# Side-chain changes in a minibinder against a Xanthomonas DUF2513 protein

The target is a DUF2513 domain-containing protein from Xanthomonas sp. JAI131, and the sequence used may represent a single domain of it.

Target sequence: MQRDMDLVRQILLAAESKPHGFGRTELAIDGYTDEQIGYHVYLLGQAGLVESIDRTNISRKSPYASIKTVTWIGHEFLASARSPKAWSQAKDLMHKAGGGSFQVWQSVLTQLVKQSLGLG

The binder is a helical miniprotein of 64 residues.

Starting sequence: SPSAAERRAVKKEMMELLRELKEAKKGGGEAGKKRAKEIQRRINEAMANNPFATRVFILYVQAQ

Backbone model:
């Protein structure tokens, strides 16, 4: 299953939108299956953006997790990634670059937001 | 704050790494893939430690 950065962003936005520090909830995101969402939560846990709870069972076809909470690093990433303009620019740039690591995405997003504010 | 000399040095290093990455991807094969992965690791480190390196990366990709 390919990593979908739009889904990564939507998962973090959905978790942050909850009125509780525990972002643990069933996530329903239009255009994505439960298997895709659970796999991406697993990836977010590996990247340190969330604390996750392993929910993989015998009937699943992929690693699957639910969100326990969004980490400090996850909130910092979303601070830049929530900007629709910066996100659209980052997607176009990363597509031209042929993809990139999560660290590259974060560095690029941070710089794009900084530039839009005239901070260089 | 980085000096003009430091900015020039970072730009030169980043441009060389980006050019080498492009060449490694053209070569193909397992050796090319290993070389490209190592070059990408060095680019990631530079960008993590220096916002100016990230600006060079953005401008380079936009010019492609």

The site is formed mainly by two helical stretches of the target, joined by a glycine-rich loop that includes Ser101. One presents Leu93, Lys96 and Ala97, and the other Val104, Ser107, Val108, Gln111 and Leu112. The starting binder meets this largely aliphatic surface with Thr54, Arg55, Phe57, Ile58 and Val61 of its third helix, while Asn44 of its second helix hydrogen-bonds to target Ser101.

All structures and binding outcomes here come from a predictive model and have not been measured. Each mutant is made from, and compared with, the best design so far, called the reference. Changes are always to the binder.

## Met47→Phe/Arg55→Leu

This mutant is predicted to bind the target far worse than the starting design. In the reference, Met47 of helix 2 grazes target Val104, Ser107 and Val108, and Arg55 rests against target Gln111. The mutant has no reliable placement, so the cost of adding a rigid ring cannot be separated from that of removing a long, charged side chain.

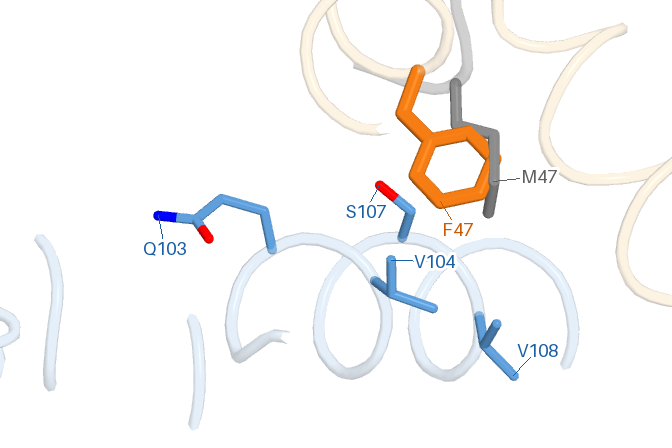
Met47→Phe beside target Gln103, Val104, Ser107 and Val108, with the old side chain gray, the new one orange and target residues blue. Each close-up shows one of several predicted models, with close polar atoms joined by dashes; a bond that most other predictions lack is treated as absent in the text.

## Ala48→Ile/Thr54→His

Against the target, these changes make for a far worse predicted binder. Ala48 only just reaches target Ser107, whereas Thr54 fits against target Ser107, Val108 and Gln111. Both replacements are larger, so crowding is plausible, but no dependable complex emerges to show it.

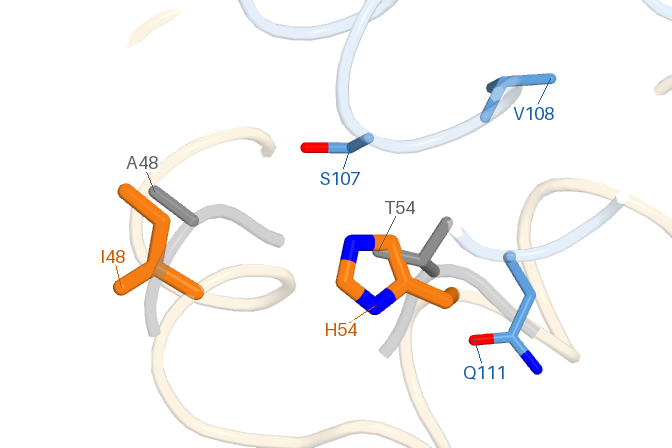
Ala48→Ile/Thr54→His with target Ser107, Val108 and Gln111.

## Ile58→Ala/Gln62→Glu

Computed binding after these changes is weaker. Ile58 spans both target helices, touching Leu93, Val108, Gln111 and Leu112, while Gln62 brushes target Leu93 and Lys96. Alanine probably gives up much of that nonpolar packing, although the mutant's placement is uncertain and the glutamate may also contribute.

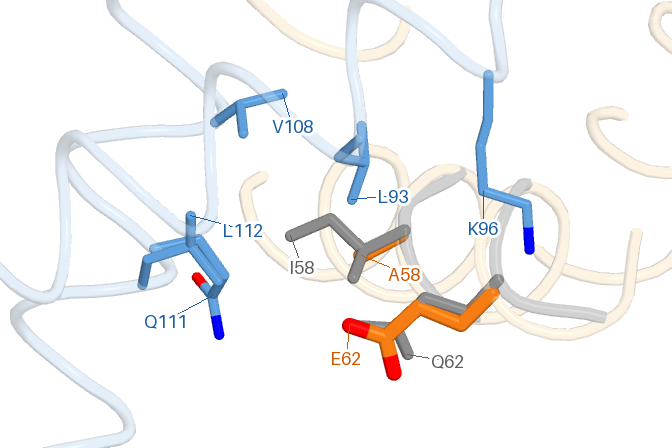
Ile58→Ala/Gln62→Glu laid onto the reference pose, with target Leu93, Lys96, Val108, Gln111 and Leu112.

## Asn44→Phe/Ile58→Tyr

This mutant is expected to bind far worse, and it finds no convincing position on the target. The phenylalanine side chain cannot reproduce the hydrogen bond from Asn44 to target Ser101. Tyrosine brings a broad ring to the aliphatic patch where Ile58 sat, so either change could be responsible.

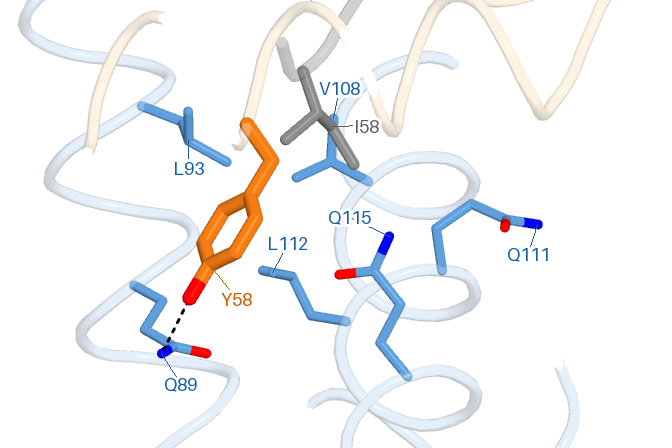
Ile58→Tyr among target Gln89, Leu93, Val108, Gln111, Leu112 and Gln115.

## Gln40→Val/Ile58→His

The pair makes for a much poorer binder in the prediction, with no well-defined complex. Gln40 of helix 2 has only marginal contact with target Val104, but valine is less favorable in a helix. Histidine at 58 would set a polar ring against target Leu93, Val108 and Leu112, a likely mismatch.

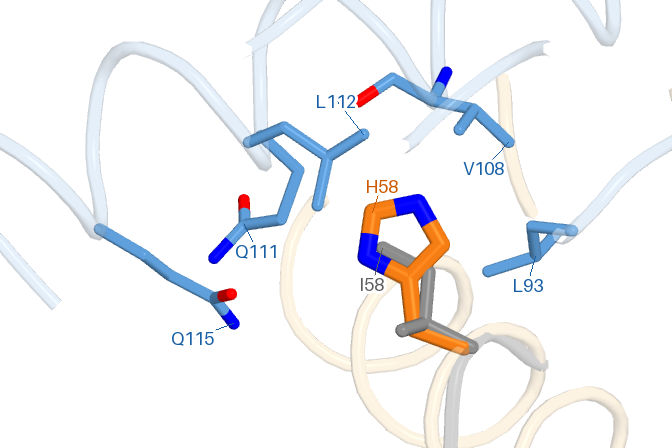
Ile58→His laid onto the reference pose, with target Leu93, Val108, Gln111, Leu112 and Gln115.

## Ala48→Pro

Predicted binding after Ala48→Pro is about the same, and the change is not kept. Proline, like alanine, only skims target Ser107. Elsewhere, binder Lys25 gains a hydrogen bond to the backbone of target Ala97, and Met47 settles against target Val104 and Ser107, without net benefit. Proline often disrupts helices, and may be tolerated here because it lies near the end of helix 2.

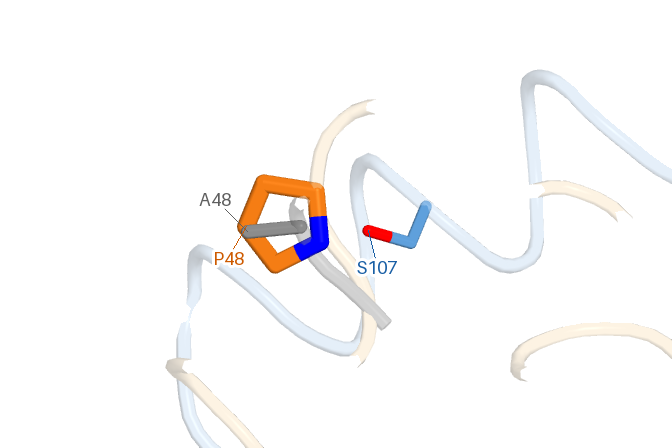
Ala48→Pro next to target Ser107.

## Ile58→Leu/Gln62→Lys

This mutant is modelled as binding far worse and cannot be placed with confidence. Leucine matches isoleucine in size but branches differently, which may spoil the fit against target Leu93, Val108 and Leu112. Alternatively, the new lysine may be repelled by target Lys96.

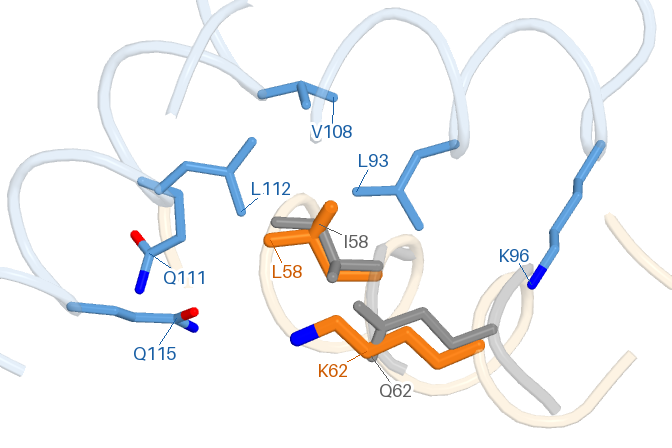
Ile58→Leu/Gln62→Lys with target Leu93, Lys96, Val108, Gln111, Leu112 and Gln115.

## Phe57→Trp

Against the target, Phe57→Trp makes for a far better predicted binder, and this mutant becomes the reference. Phenylalanine at this helix 3 position contacts target Leu93, Val104 and Val108. Tryptophan keeps Leu93 and Val108, gives up Val104 and reaches target Met94 and Ala97. The larger indole appears to cover the nonpolar surface between the two target helices more fully.

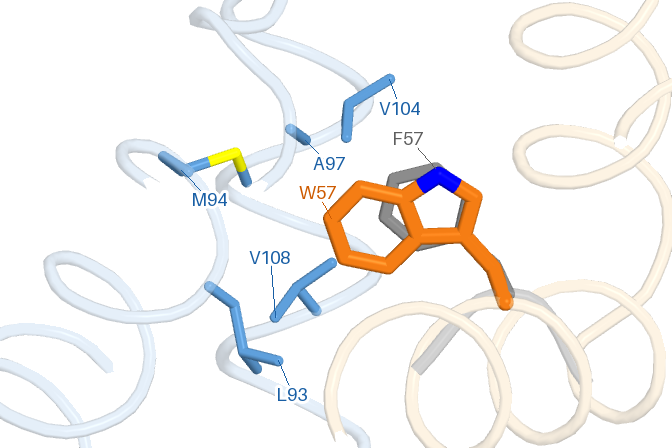
Phe57→Trp among target Leu93, Met94, Ala97, Val104 and Val108.

## Ile58→Lys/Gln62→Arg

Binding after these changes is predicted to be far weaker than that of the Trp57 reference. There, Ile58 lies against target Leu93, Val108 and Leu112, and Gln62 lightly touches target Leu93 and Lys96. The mutant yields no trustworthy complex, perhaps because one positive charge faces a nonpolar patch and the other approaches Lys96.

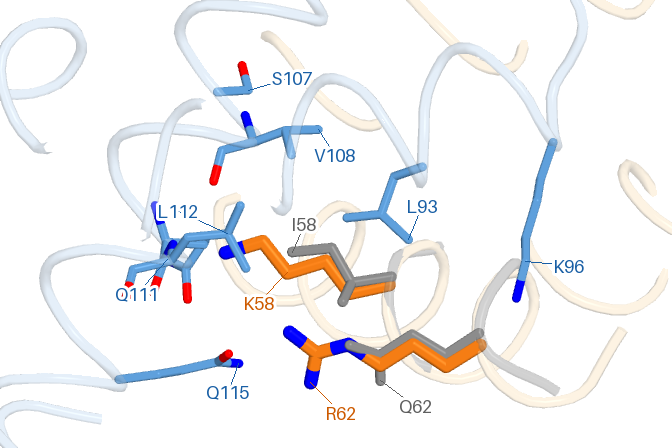
Ile58→Lys/Gln62→Arg laid onto the reference pose, with target residues including Leu93, Lys96, Val108 and Leu112.

## Ile58→Asp

The Ile58→Asp mutant is predicted to bind the target far worse, with no secure placement. Here the loss belongs to position 58 alone. A short carboxylate is costly to strip of water, and the hydrocarbon side chains of target Leu93, Val108 and Leu112 would offer it nothing in exchange.

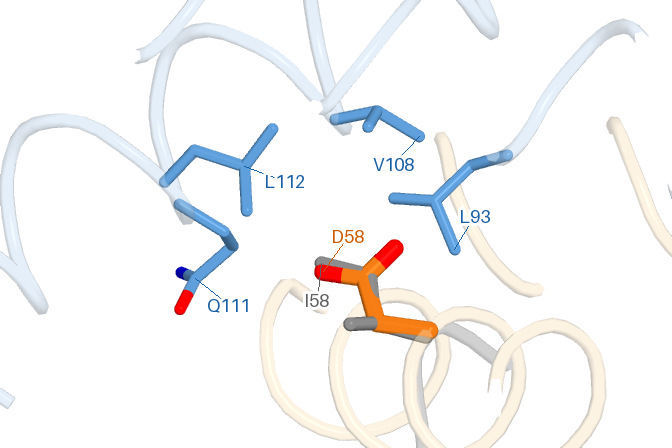
Ile58→Asp laid onto the reference pose, with target Leu93, Val108, Gln111 and Leu112.

## Trp57→Leu

This change makes for a far worse binder in the model. Of the four target residues that tryptophan contacts, Leu93, Met94, Ala97 and Val108, leucine retains only Leu93. The binder shifts, bringing its Gln40 against target Ala97 and Gly98 and letting its Asn44 hydrogen-bond to the backbone of target Gly99. Meanwhile, Asn44 leaves target Val104 and Ile58 leaves target Val108. Leucine is hydrophobic but seems too small to bridge the helices.

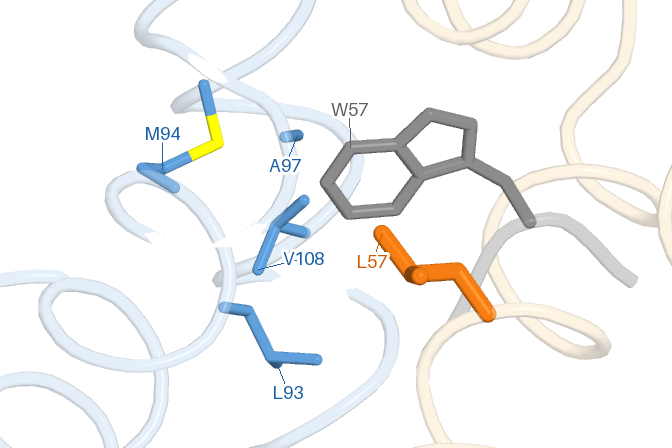
Trp57→Leu with target Leu93, Met94, Ala97 and Val108.

## Ala4→Lys/Val61→Met

Computed binding after this pair is stronger, and both changes join Trp57 in the new reference. Val61 contacts target Leu93, Lys96 and Ala97. Met61 packs against Ala97 and hydrogen-bonds through its own backbone to Lys96, while Trp57 loses its contact with target Met94. Position 4, in helix 1, makes no lasting target contact as either residue. The flexible methionine is therefore the likelier source of the gain, though neither change is tested alone.

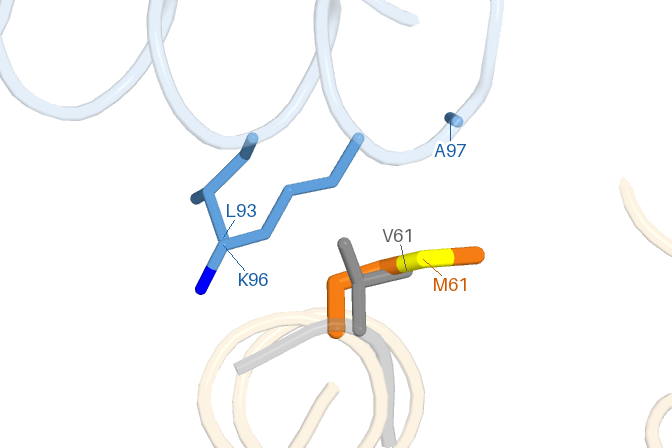
Val61→Met beside target Leu93, Lys96 and Ala97.

## Gln40→Trp/Arg55→Ile

This mutant is expected to bind worse than the new reference. Unlike Gln40, Trp40 engages the target, lying against Ala97 and hydrogen-bonding to the Gly99 backbone. Binder Asn44 and Met47 also gain contacts. However, Ile55 keeps only the packing against target Gln111 and lacks arginine's hydrogen bond to the backbone of target Gly120, and Met61 loses its hold on target Lys96 and Ala97. The gains along helix 2 apparently fail to repay the losses along helix 3.

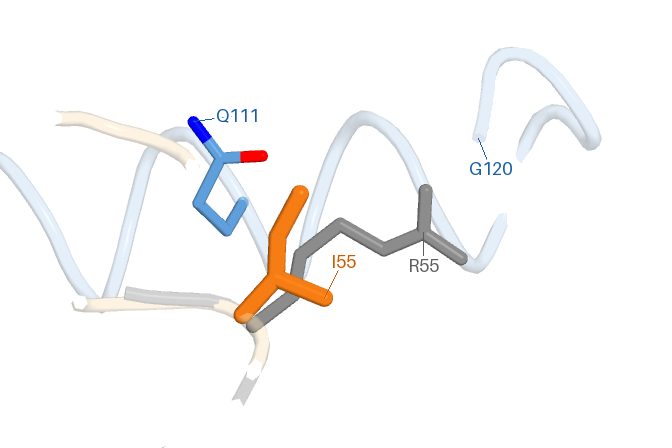
Arg55→Ile, from the double mutant, with target Gln111 and Gly120.

## Thr54→Val

Against the target, Thr54→Val makes for an essentially unchanged predicted binder, so threonine stays. Valine has nearly the same shape and meets the same target residues, Ser107, Val108 and Gln111, while Ile58 picks up contact with Gln111. Shape seems to count for more here than the hydroxyl does.

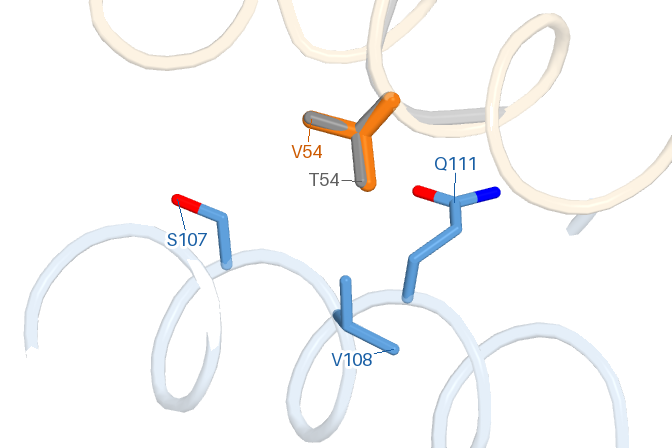
Thr54→Val against target Ser107, Val108 and Gln111.

## Arg55→Ile

Modelled binding after Arg55→Ile alone is weaker. Isoleucine still leans on target Gln111, but its side chain cannot hydrogen-bond to the backbone of target Gly120. No other contact changes, which suggests that arginine's reach and polar tip are useful. Gly120 ends the modelled chain, so this interaction could differ in a longer protein.

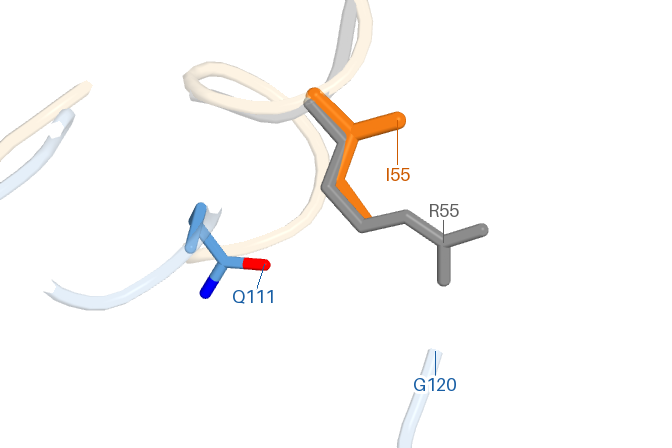
Arg55→Ile as a single change, with target Gln111 and Gly120.

## Met47→Phe/Ala48→Gln

This mutant is predicted to bind far worse. Phe47 packs against target Val104, which methionine only grazes, but Gln48 scarcely maintains the contact that Ala48 makes with target Gln103 in this reference. Binder Asn44 loses target Val104, and Ile58 gains target Gln111. Extra bulk may disturb the seating of helix 2, but these modest differences do not explain so large a loss.

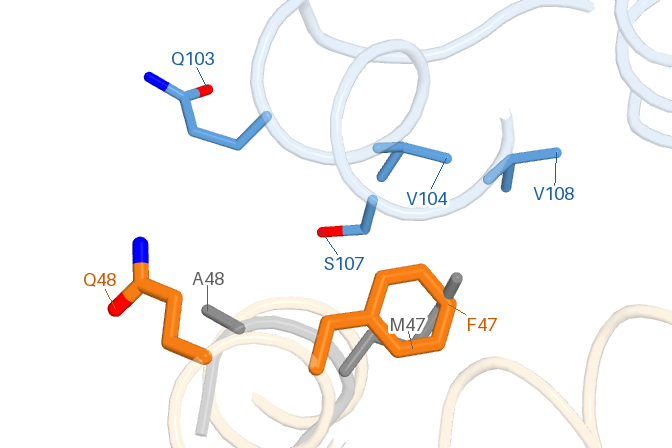
Met47→Phe/Ala48→Gln with target Gln103, Val104, Ser107 and Val108.

## Ala48→Leu/Gln62→Met

These changes make for a worse predicted binder. Leu48 keeps alanine's contact with target Gln103 and adds Val104. Met62 rests on target Leu93, but the hydrogen bond from the Gln62 backbone to target Lys96 disappears. Binder Thr54 gains a hydrogen bond to target Ser107, and Met61 gains packing against Lys96. The lost bond may matter, although the contacts give no clear explanation.

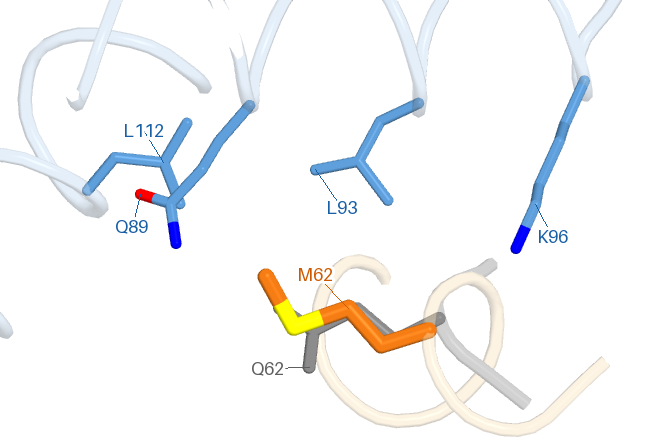
Gln62→Met with target Gln89, Leu93, Lys96 and Leu112.

## Trp57→Phe

Predicted binding after this reversion is far weaker, and tryptophan is retained. Trp57 touches target Leu93, Ala97 and Val108, whereas phenylalanine here holds only Leu93. Binder Ala48 parts from target Gln103, and Met61 trades its backbone hydrogen bond to target Lys96 for packing. The indole thus appears to steady contacts beyond its own.

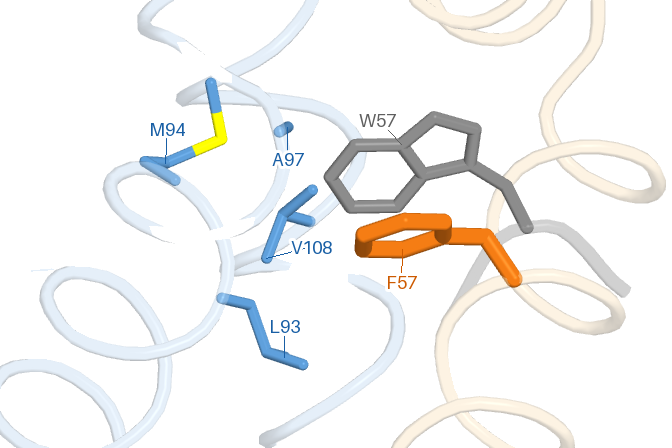
Trp57→Phe among target Leu93, Met94, Ala97 and Val108.

## Ala4→Lys/Phe57→Trp/Val61→Met and the target's preferences

The best design overall carries these three changes and is predicted to bind far better than the start, with a confidently modelled interface.

Final sequence: SPSKAERRAVKKEMMELLRELKEAKKGGGEAGKKRAKEIQRRINEAMANNPFATRVWILYMQAQ

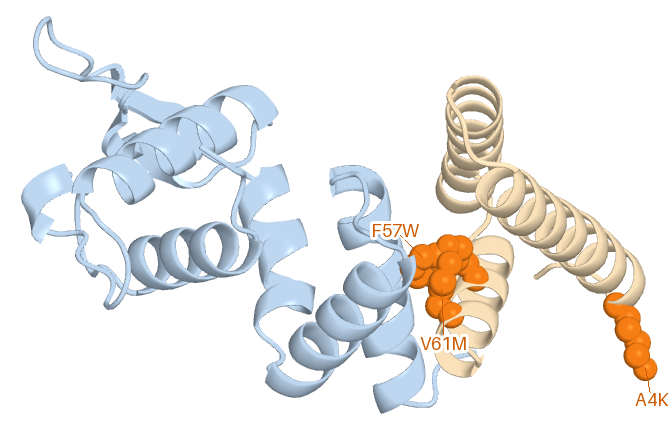
The whole final complex, with the target pale blue, the binder pale orange and the side chains of Ala4→Lys/Phe57→Trp/Val61→Met as orange spheres.

The predictions favor a binder whose third helix lays a nonpolar face across target Leu93, Ala97, Val108 and Leu112. Binder position 57 calls for tryptophan, with phenylalanine and leucine both falling far short. Position 58 is best left as isoleucine. Every mutant that replaces it fares worse, although only aspartate is tested alone.

Around this core, the predictions favor a compact, β-branched threonine or valine at binder position 54, and arginine at 55 to reach the target backbone. Methionine is favored at 61, with the reservation that it arrives together with Lys4. Glutamine remains the best-supported residue at 62, where every replacement comes with a second change, and position 48 accepts alanine or proline.

The changes to avoid are a smaller side chain at 57, a charge at 58 and the loss of the hydrogen-bond donor at 55. Added bulk at 40, 44, 47 or 48 on helix 2 also deserves caution, since the double mutants carrying large replacements there all have weaker predicted binding, even when they make new contacts.